Designing a minibinder against a DUF1311 domain-containing protein

The target is a DUF1311 domain-containing protein from Burkholderiaceae.

Target sequence: MRFPLVSAAALAFLSAPAWSAQSDCMTTATTQQAMNACAGQKLKASDQQLNTTYNALLAKTSKPGGEQLRKAQRAWVAWRDAQCQFDTLGTRQGSVNPMVYTLCVNDLTQQQTKHLAAQLHCEEGDLSCGGQ

Starting minibinder sequence: MSDDEAARIRAELAELRDYIEQYAKLVDRLERRVANGLPPDPRSSPELLLRMAEVQLGELEELIERSGGEPSPEMREQRARLEEVRARVRAAA

In silico complex, binder last:
Amino acid sequence: MRFPLVSAAALAFLSAPAWSAQSDCMTTATTQQAMNACAGQKLKASDQQLNTTYNALLAKTSKPGGEQLRKAQRAWVAWRDAQCQFDTLGTRQGSVNPMVYTLCVNDLTQQQTKHLAAQLHCEEGDLSCGGQ
Amino acid sequence: MSDDEAARIRAELAELRDYIEQYAKLVDRLERRVANGLPPDPRSSPELLLRMAEVQLGELEELIERSGGEPSPEMREQRARLEEVRARVRAAA
Repeated sequence: MRFPLVSAAALAFLSAPAWSAQSDCMTTATTQQAMNACAGQKLKASDQQLNTTYNALLAKTSKPGGEQLRKAQRAWVAWRDAQCQFDTLGTRQGSVNPMVYTLCVNDLTQQQTKHLAAQLHCEEGDLSCGGQ
Repeated sequence: MSDDEAARIRAELAELRDYIEQYAKLVDRLERRVANGLPPDPRSSPELLLRMAEVQLGELEELIERSGGEPSPEMREQRARLEEVRARVRAAA
């Protein structure tokens, strides 16, 4: 009886660019100003992802569905900004406030992106999908 | 040291005092979330709050060096307060 050769599964190392695999800029910042800038970079990236996901979803909607999506997104942006202004009142006049406000907006933006992305990947018959 | 340098040092110390108050509010938030069984959030994660303390302790040490290398009583008080609030983060983590 011969034992079958165990094929070593080649672990496909995703060769992501080193900068994309780098530590979070929060962990390397050496000033509060650098931490504020890092929060801004995170939000910029999250805004870009939201806009990409939103535009991809718009492309899948009917004309009436797209009008409703635009209306919902405008209302959501206004809510997001107001919610984070309320949530960060405790640091409003301090040097920390730009960071904590921006991290709040970033978190809500990432949550909205996940919500919209779920609409992109609707299977036929999925009743949780709207307006397509 | 020049009068302009001394004025800048005093202004930086005032900013650190305000910073420590803001930092303490974020640590209060972490402690409240832990007490309520809630997950970390981006504004009050232990990792963020420990990094904030390290950044400000580093800036304070640079300020001490610029002022002649011996911390004033206020610099000692602010360093001790920042270390105390950081210890609360470690206890809550």

All structures and binding effects described here are inferred by computation, not observed in experiments.

What happens when the starting design, our first template, receives R51F in its second helix?

Prediction: The mutant ranks far lower. Binder R51 lies against target T27 and hydrogen-bonds to the backbone of target T27 and A29. With phenylalanine there, the binder cannot be placed on the target with confidence. The likely reason is that exposed backbone carbonyls suit a flexible hydrogen-bond donor, which a rigid, nonpolar ring cannot replace. The template keeps R51.

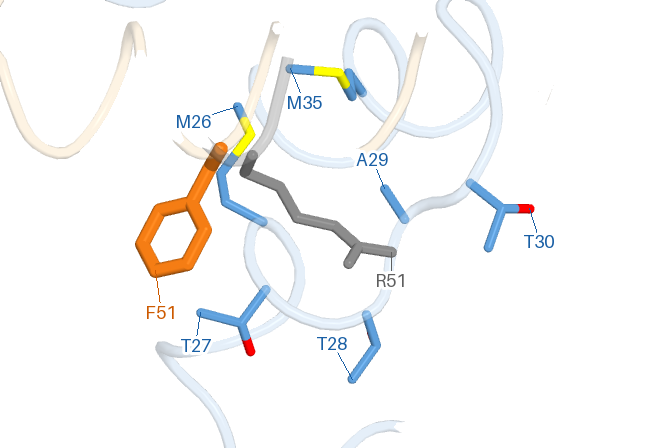
R51F is shown near target M26, T27, A29 and M35, with the old side chain in gray, the new one in orange and target residues in blue. Throughout, dashed lines are the polar contacts of just the one model drawn; the discussion ignores those that don't recur across predictions.

How does L26M, in the binder's first helix, compare with the template?

Prediction: The substitution is computed to be unfavorable. Both side chains rest against target V100, but contacts shift elsewhere. Binder K25 and R43 lose their hydrogen bonds to the backbone of target G90 and D87, respectively, and binder P42 leaves target D107. A new salt bridge from binder R43 to target D87 apparently does not compensate. Methionine is hydrophobic too, so its longer, unbranched shape may be what unsettles the fit. L26 stays.

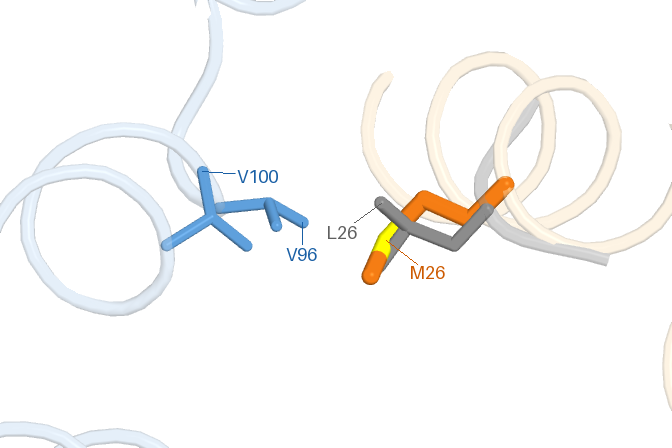
L26M is shown with target V96 and V100.

What does Y19T do, earlier in the same helix?

Prediction: Predicted affinity increases. Binder Y19 hydrogen-bonds to target Q32 and leans on target Q32 and V96. Threonine instead hydrogen-bonds to target S95, and binder E59 comes into contact with target T31. A small hydroxyl-bearing residue may suit this polar spot by letting the helices settle differently against the target. This mutant becomes the template.

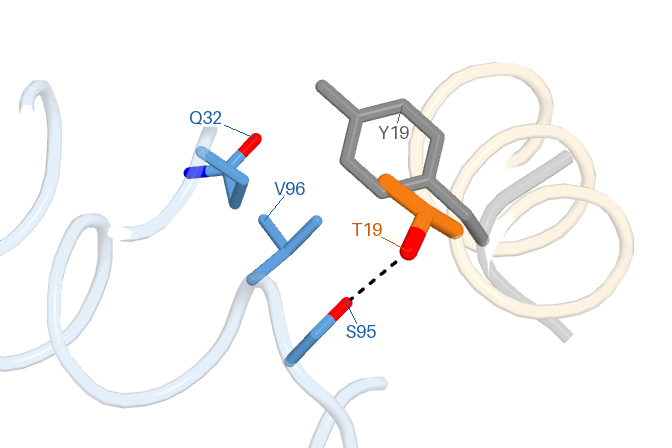
Y19T is shown with target Q32, S95 and V96.

What is the effect of L26D on this template?

Prediction: It is expected to hurt badly. The binder's leucine meets target V100, whereas the aspartate mutant yields no reliable model of the complex. Burying a carboxylate against a valine would strip it of water without offering a polar partner. Together with the methionine result, this suggests that both the hydrophobicity and the shape of leucine matter, and L26 is retained.

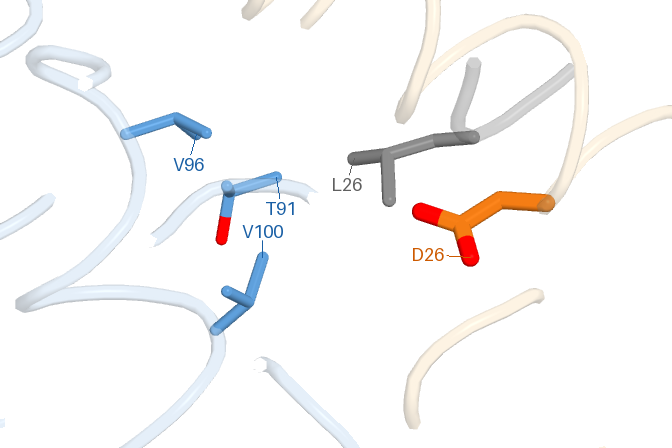
L26D is shown with target T91, V96 and V100.

Does E59T, in the binder's second helix, change the ranking?

Prediction: The mutant ranks about level with the template. Binder E59 lies against target T31, while the shorter threonine only grazes target T30. The glutamate's contact therefore seems dispensable, but replacing it brings no gain, so the template is unchanged.

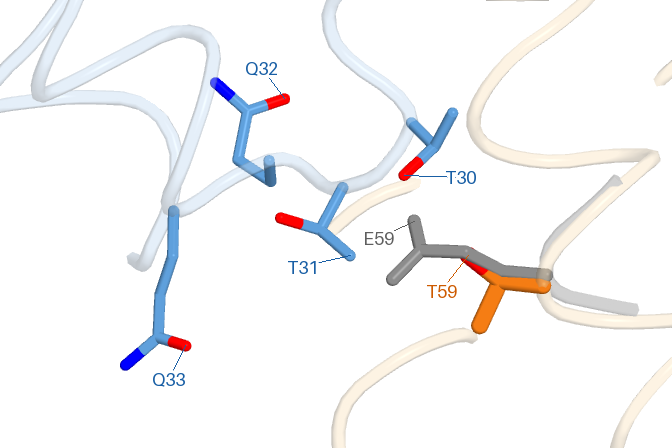
E59T is shown with target T30, T31, Q32 and Q33.

How does E59D fare at the same position?

Prediction: Predicted affinity decreases sharply. Aspartate also trades contact with target T31 for a glancing touch on target T30. In addition, binder R51 loses its hydrogen bond to the backbone of target T27, and binder V55 separates from target M35. Shortening alone cannot be the cause, since threonine is tolerated. A negative charge held close to the helix may disturb how it sits on the target, though the contacts do not establish this. E59 stays.

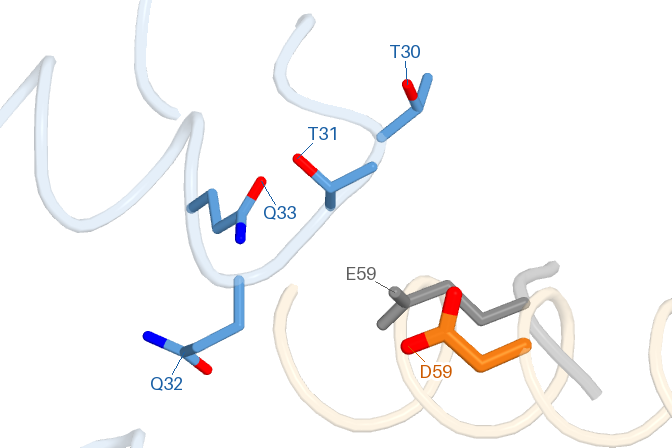
E59D is shown with target T30, T31, Q32 and Q33.

What follows from R43Y, in the loop between the binder's first two helices?

Prediction: The substitution is computed to be favorable. In the current template, binder R43 only brushes target D87 and V100. Tyrosine settles against target T88, V100, L103 and C104. This largely nonpolar patch plausibly suits an uncharged side chain better than it suits arginine's charged tip. The mutant becomes the template, which now carries Y19T+R43Y.

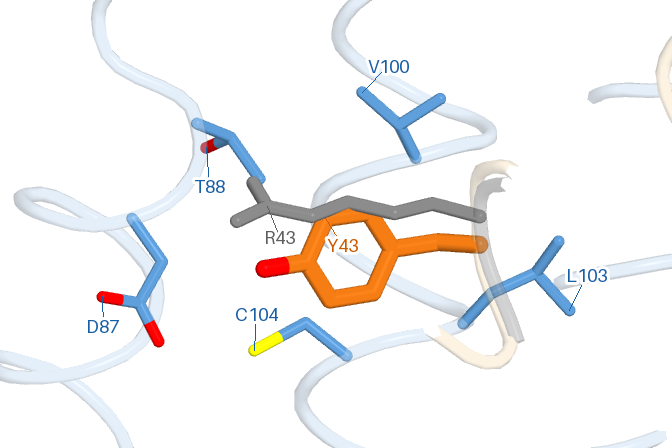
R43Y is shown with target D87, T88, V100, L103 and C104.

What comes of I64V, toward the end of the binder's second helix?

Prediction: The ranking is essentially unchanged. Neither isoleucine nor valine makes lasting contact with the target, and the binder appears to tolerate the slightly smaller side chain. The template keeps I64.

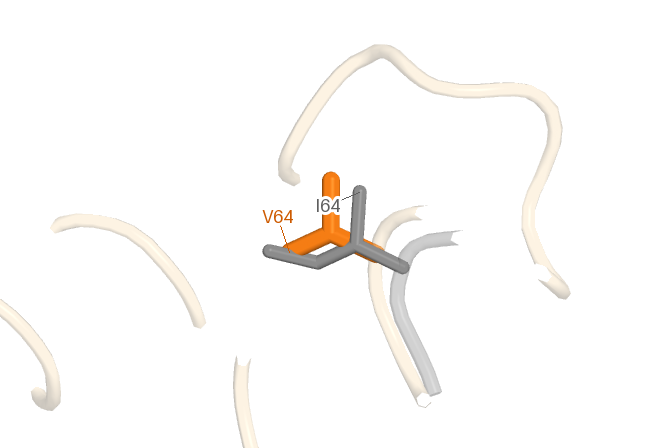
I64V is shown, with no target residue near enough to be drawn.

How does the binder respond to R51K?

Prediction: The substitution is computed to be neutral. In this template, binder R51 hydrogen-bonds to the backbone of target M26, T27 and A29, and lies along M26 and T27. Lysine preserves the bonds to target T27 and A29 and rests against target T27 and M35. Set beside the phenylalanine result, this suggests that the site needs a long, positively charged donor, and that either basic residue can serve. R51 remains in the template.

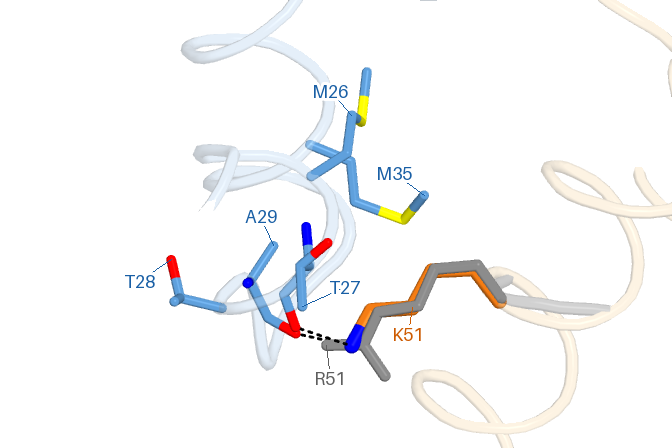
R51K is shown with target M26, T27, A29 and M35.

What about N36R, at the end of the binder's first helix?

Prediction: Predicted affinity holds steady. The asparagine does not engage the target, and arginine finds no stable partner there despite its greater reach and positive charge. The substitution is not carried forward.

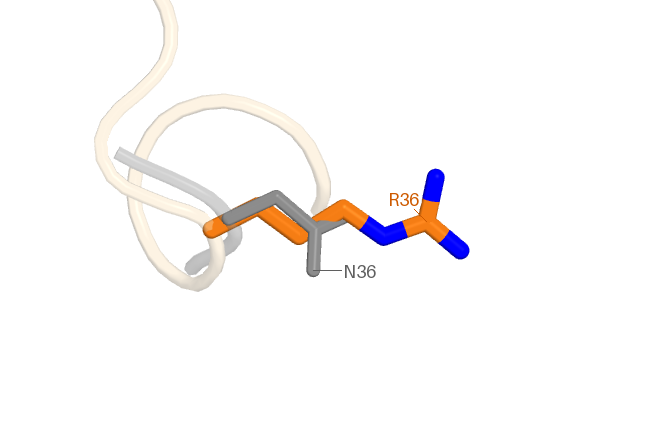
N36R is shown, with no target residue within drawing range.

Where does Q22G, in the binder's first helix, leave the design?

Prediction: It ranks about the same as the template. Binder Q22 sits against target T91, G94 and V96. Glycine makes only faint contact with target T91 and V96, and binder R51 no longer lies along target M26. Glutamine thus appears to contribute little on balance, a reminder that a residue can be in the interface without being essential. The template retains Q22.

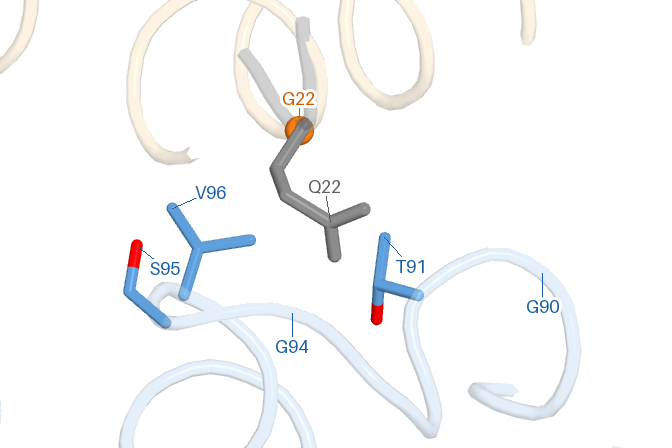
Q22G is shown with target T91, G94 and V96.

What does E15V do, one turn before position 19 on the binder?

Prediction: It is expected neither to help nor to hurt. Neither side chain holds a contact with the target, so the hydrophobic valine has no target surface to cover. E15 stays.

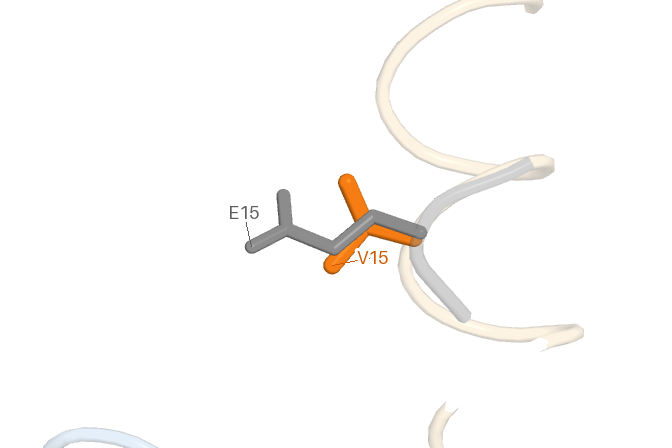
E15V is shown, with no target residue close enough to appear.

How does A24G, also in the binder's first helix, affect the outcome?

Prediction: The mutant and the template rank alike. This position is out of contact with the target in both. Glycine generally makes a helix less stable than alanine does, but no such cost shows in the ranking. The template keeps A24.

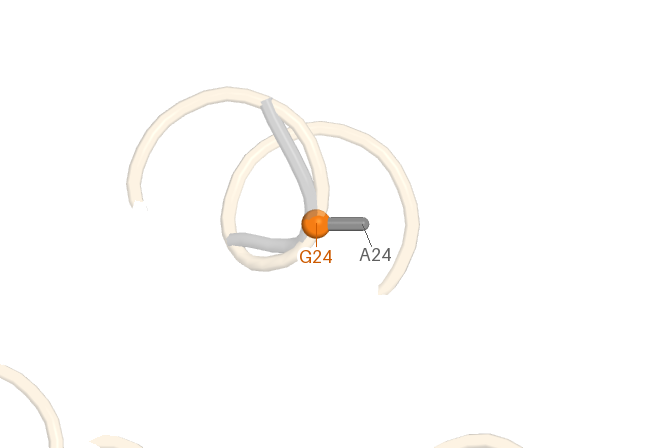
A24G is shown, with no target residue nearby to draw.

What is the result of D18G in that helix?

Prediction: Predicted affinity barely moves. Binder D18 only skims target G94 and S95, and glycine loses even that touch. Such a marginal contact seems to be worth little, and the template is left as it is.

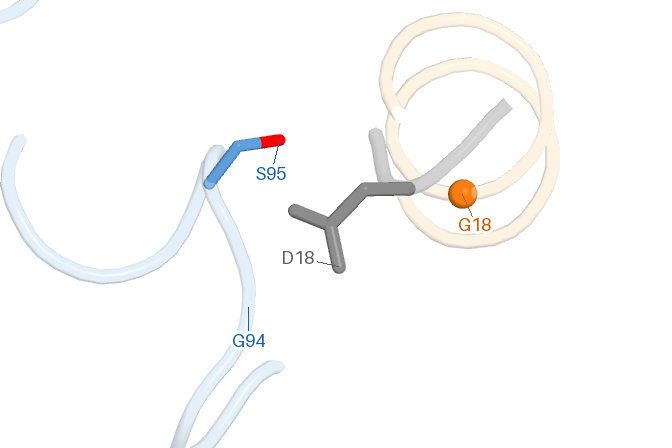
D18G is shown with target G94 and S95.

How does Q22Y compare with the template?

Prediction: This mutant ranks lower. The binder's glutamine touches target T91, G94 and V96, while tyrosine spreads along target G90, T91, Q93 and G94 and gives up V96. Because glycine is tolerated here, the trouble more likely lies in what tyrosine adds than in what glutamine provided. A bulky ring may fit poorly against this glycine-rich target loop. Q22 stays.

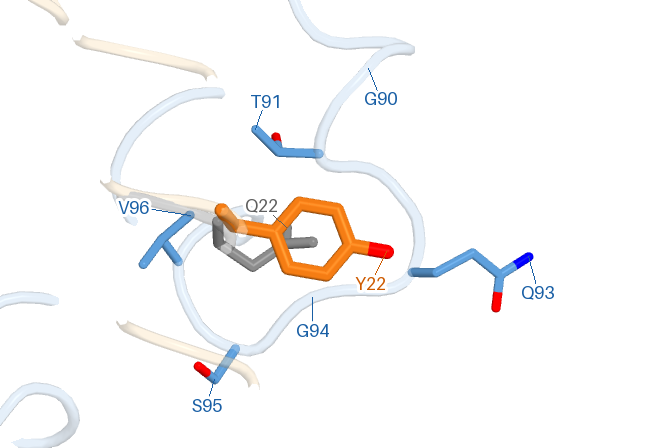
Q22Y is shown with target G90, T91, Q93, G94 and V96.

What happens with Y43T in the binder's loop?

Prediction: No appreciable change in affinity is computed. Threonine loses the tyrosine's contact with target T88 but still reaches target V100, L103 and C104. An aromatic ring is therefore apparently unnecessary. Both residues are uncharged and offer nonpolar surface to this patch, which may be the feature that counts. The template keeps Y43.

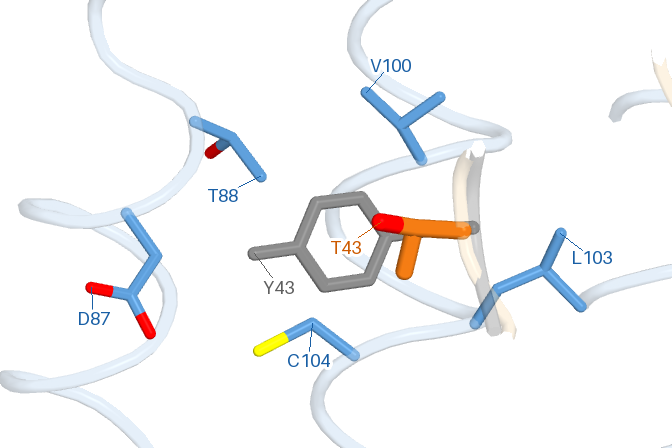
Y43T is shown with target T88, V100, L103 and C104.

What effect does Q22M have in the binder's first helix?

Prediction: The substitution is expected to hurt. Methionine keeps the glutamine's contacts with target T91 and V96 but loses G94. That loss does not explain the result, since the glycine mutant also lacks this contact. Taken together, the variants suggest that the site accepts a flexible polar side chain, or none, more readily than a large hydrophobic one. Q22 is kept.

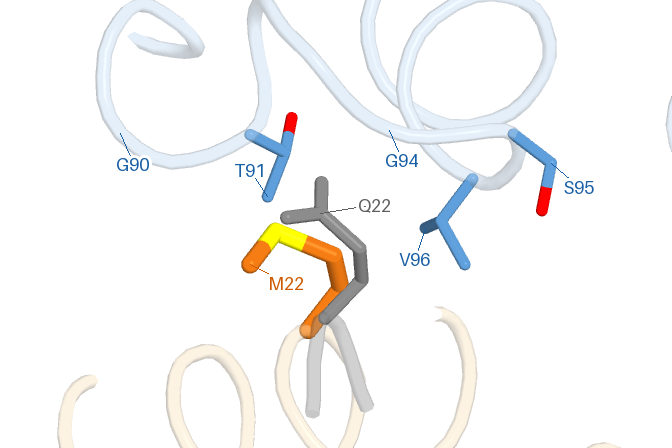
Q22M is shown with target T91, G94 and V96.

The best design overall is Y19T+R43Y. It ranks far higher than the starting design, and its interface is predicted with confidence.

Final minibinder sequence: MSDDEAARIRAELAELRDTIEQYAKLVDRLERRVANGLPPDPYSSPELLLRMAEVQLGELEELIERSGGEPSPEMREQRARLEEVRARVRAAA

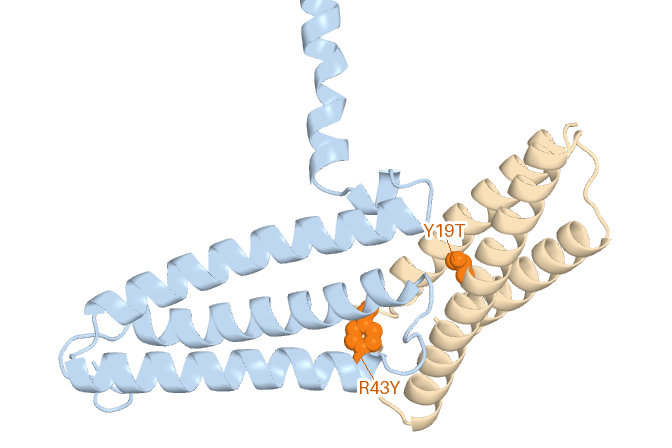
The final complex is shown with the target in pale blue, the binder in pale orange and the side chains that differ from the start as orange spheres.

For this target, the predictions favor nonpolar contact over its helices, combined with hydrogen bonds to the neighboring backbone and loops. Leucine is preferred at binder position 26, against target T91 and V100. Position 43 does well with uncharged tyrosine or threonine over target V100, L103 and C104. Position 51 suits arginine or lysine, donating hydrogen bonds to the backbone of target T27 and A29. At position 19, threonine bonded to target S95 and touching target Q32 is favored over tyrosine.

Binder L48, M52 and V55 together cover target M99, V96, M35, T30 and T31 in the model, while binder K25 bonds to the backbone of target G90 and binder P42 meets target D107. These positions were not varied, so their importance is inferred from contacts alone.

The predictions argue against phenylalanine at binder position 51, aspartate or methionine at 26, and tyrosine or methionine at 22, where glutamine or glycine serves. They also disfavor aspartate at 59, where glutamate or threonine is accepted. The substitutions tried at positions 15, 18, 24, 36 and 64, which have little or no contact with the target, leave predicted affinity about where it was.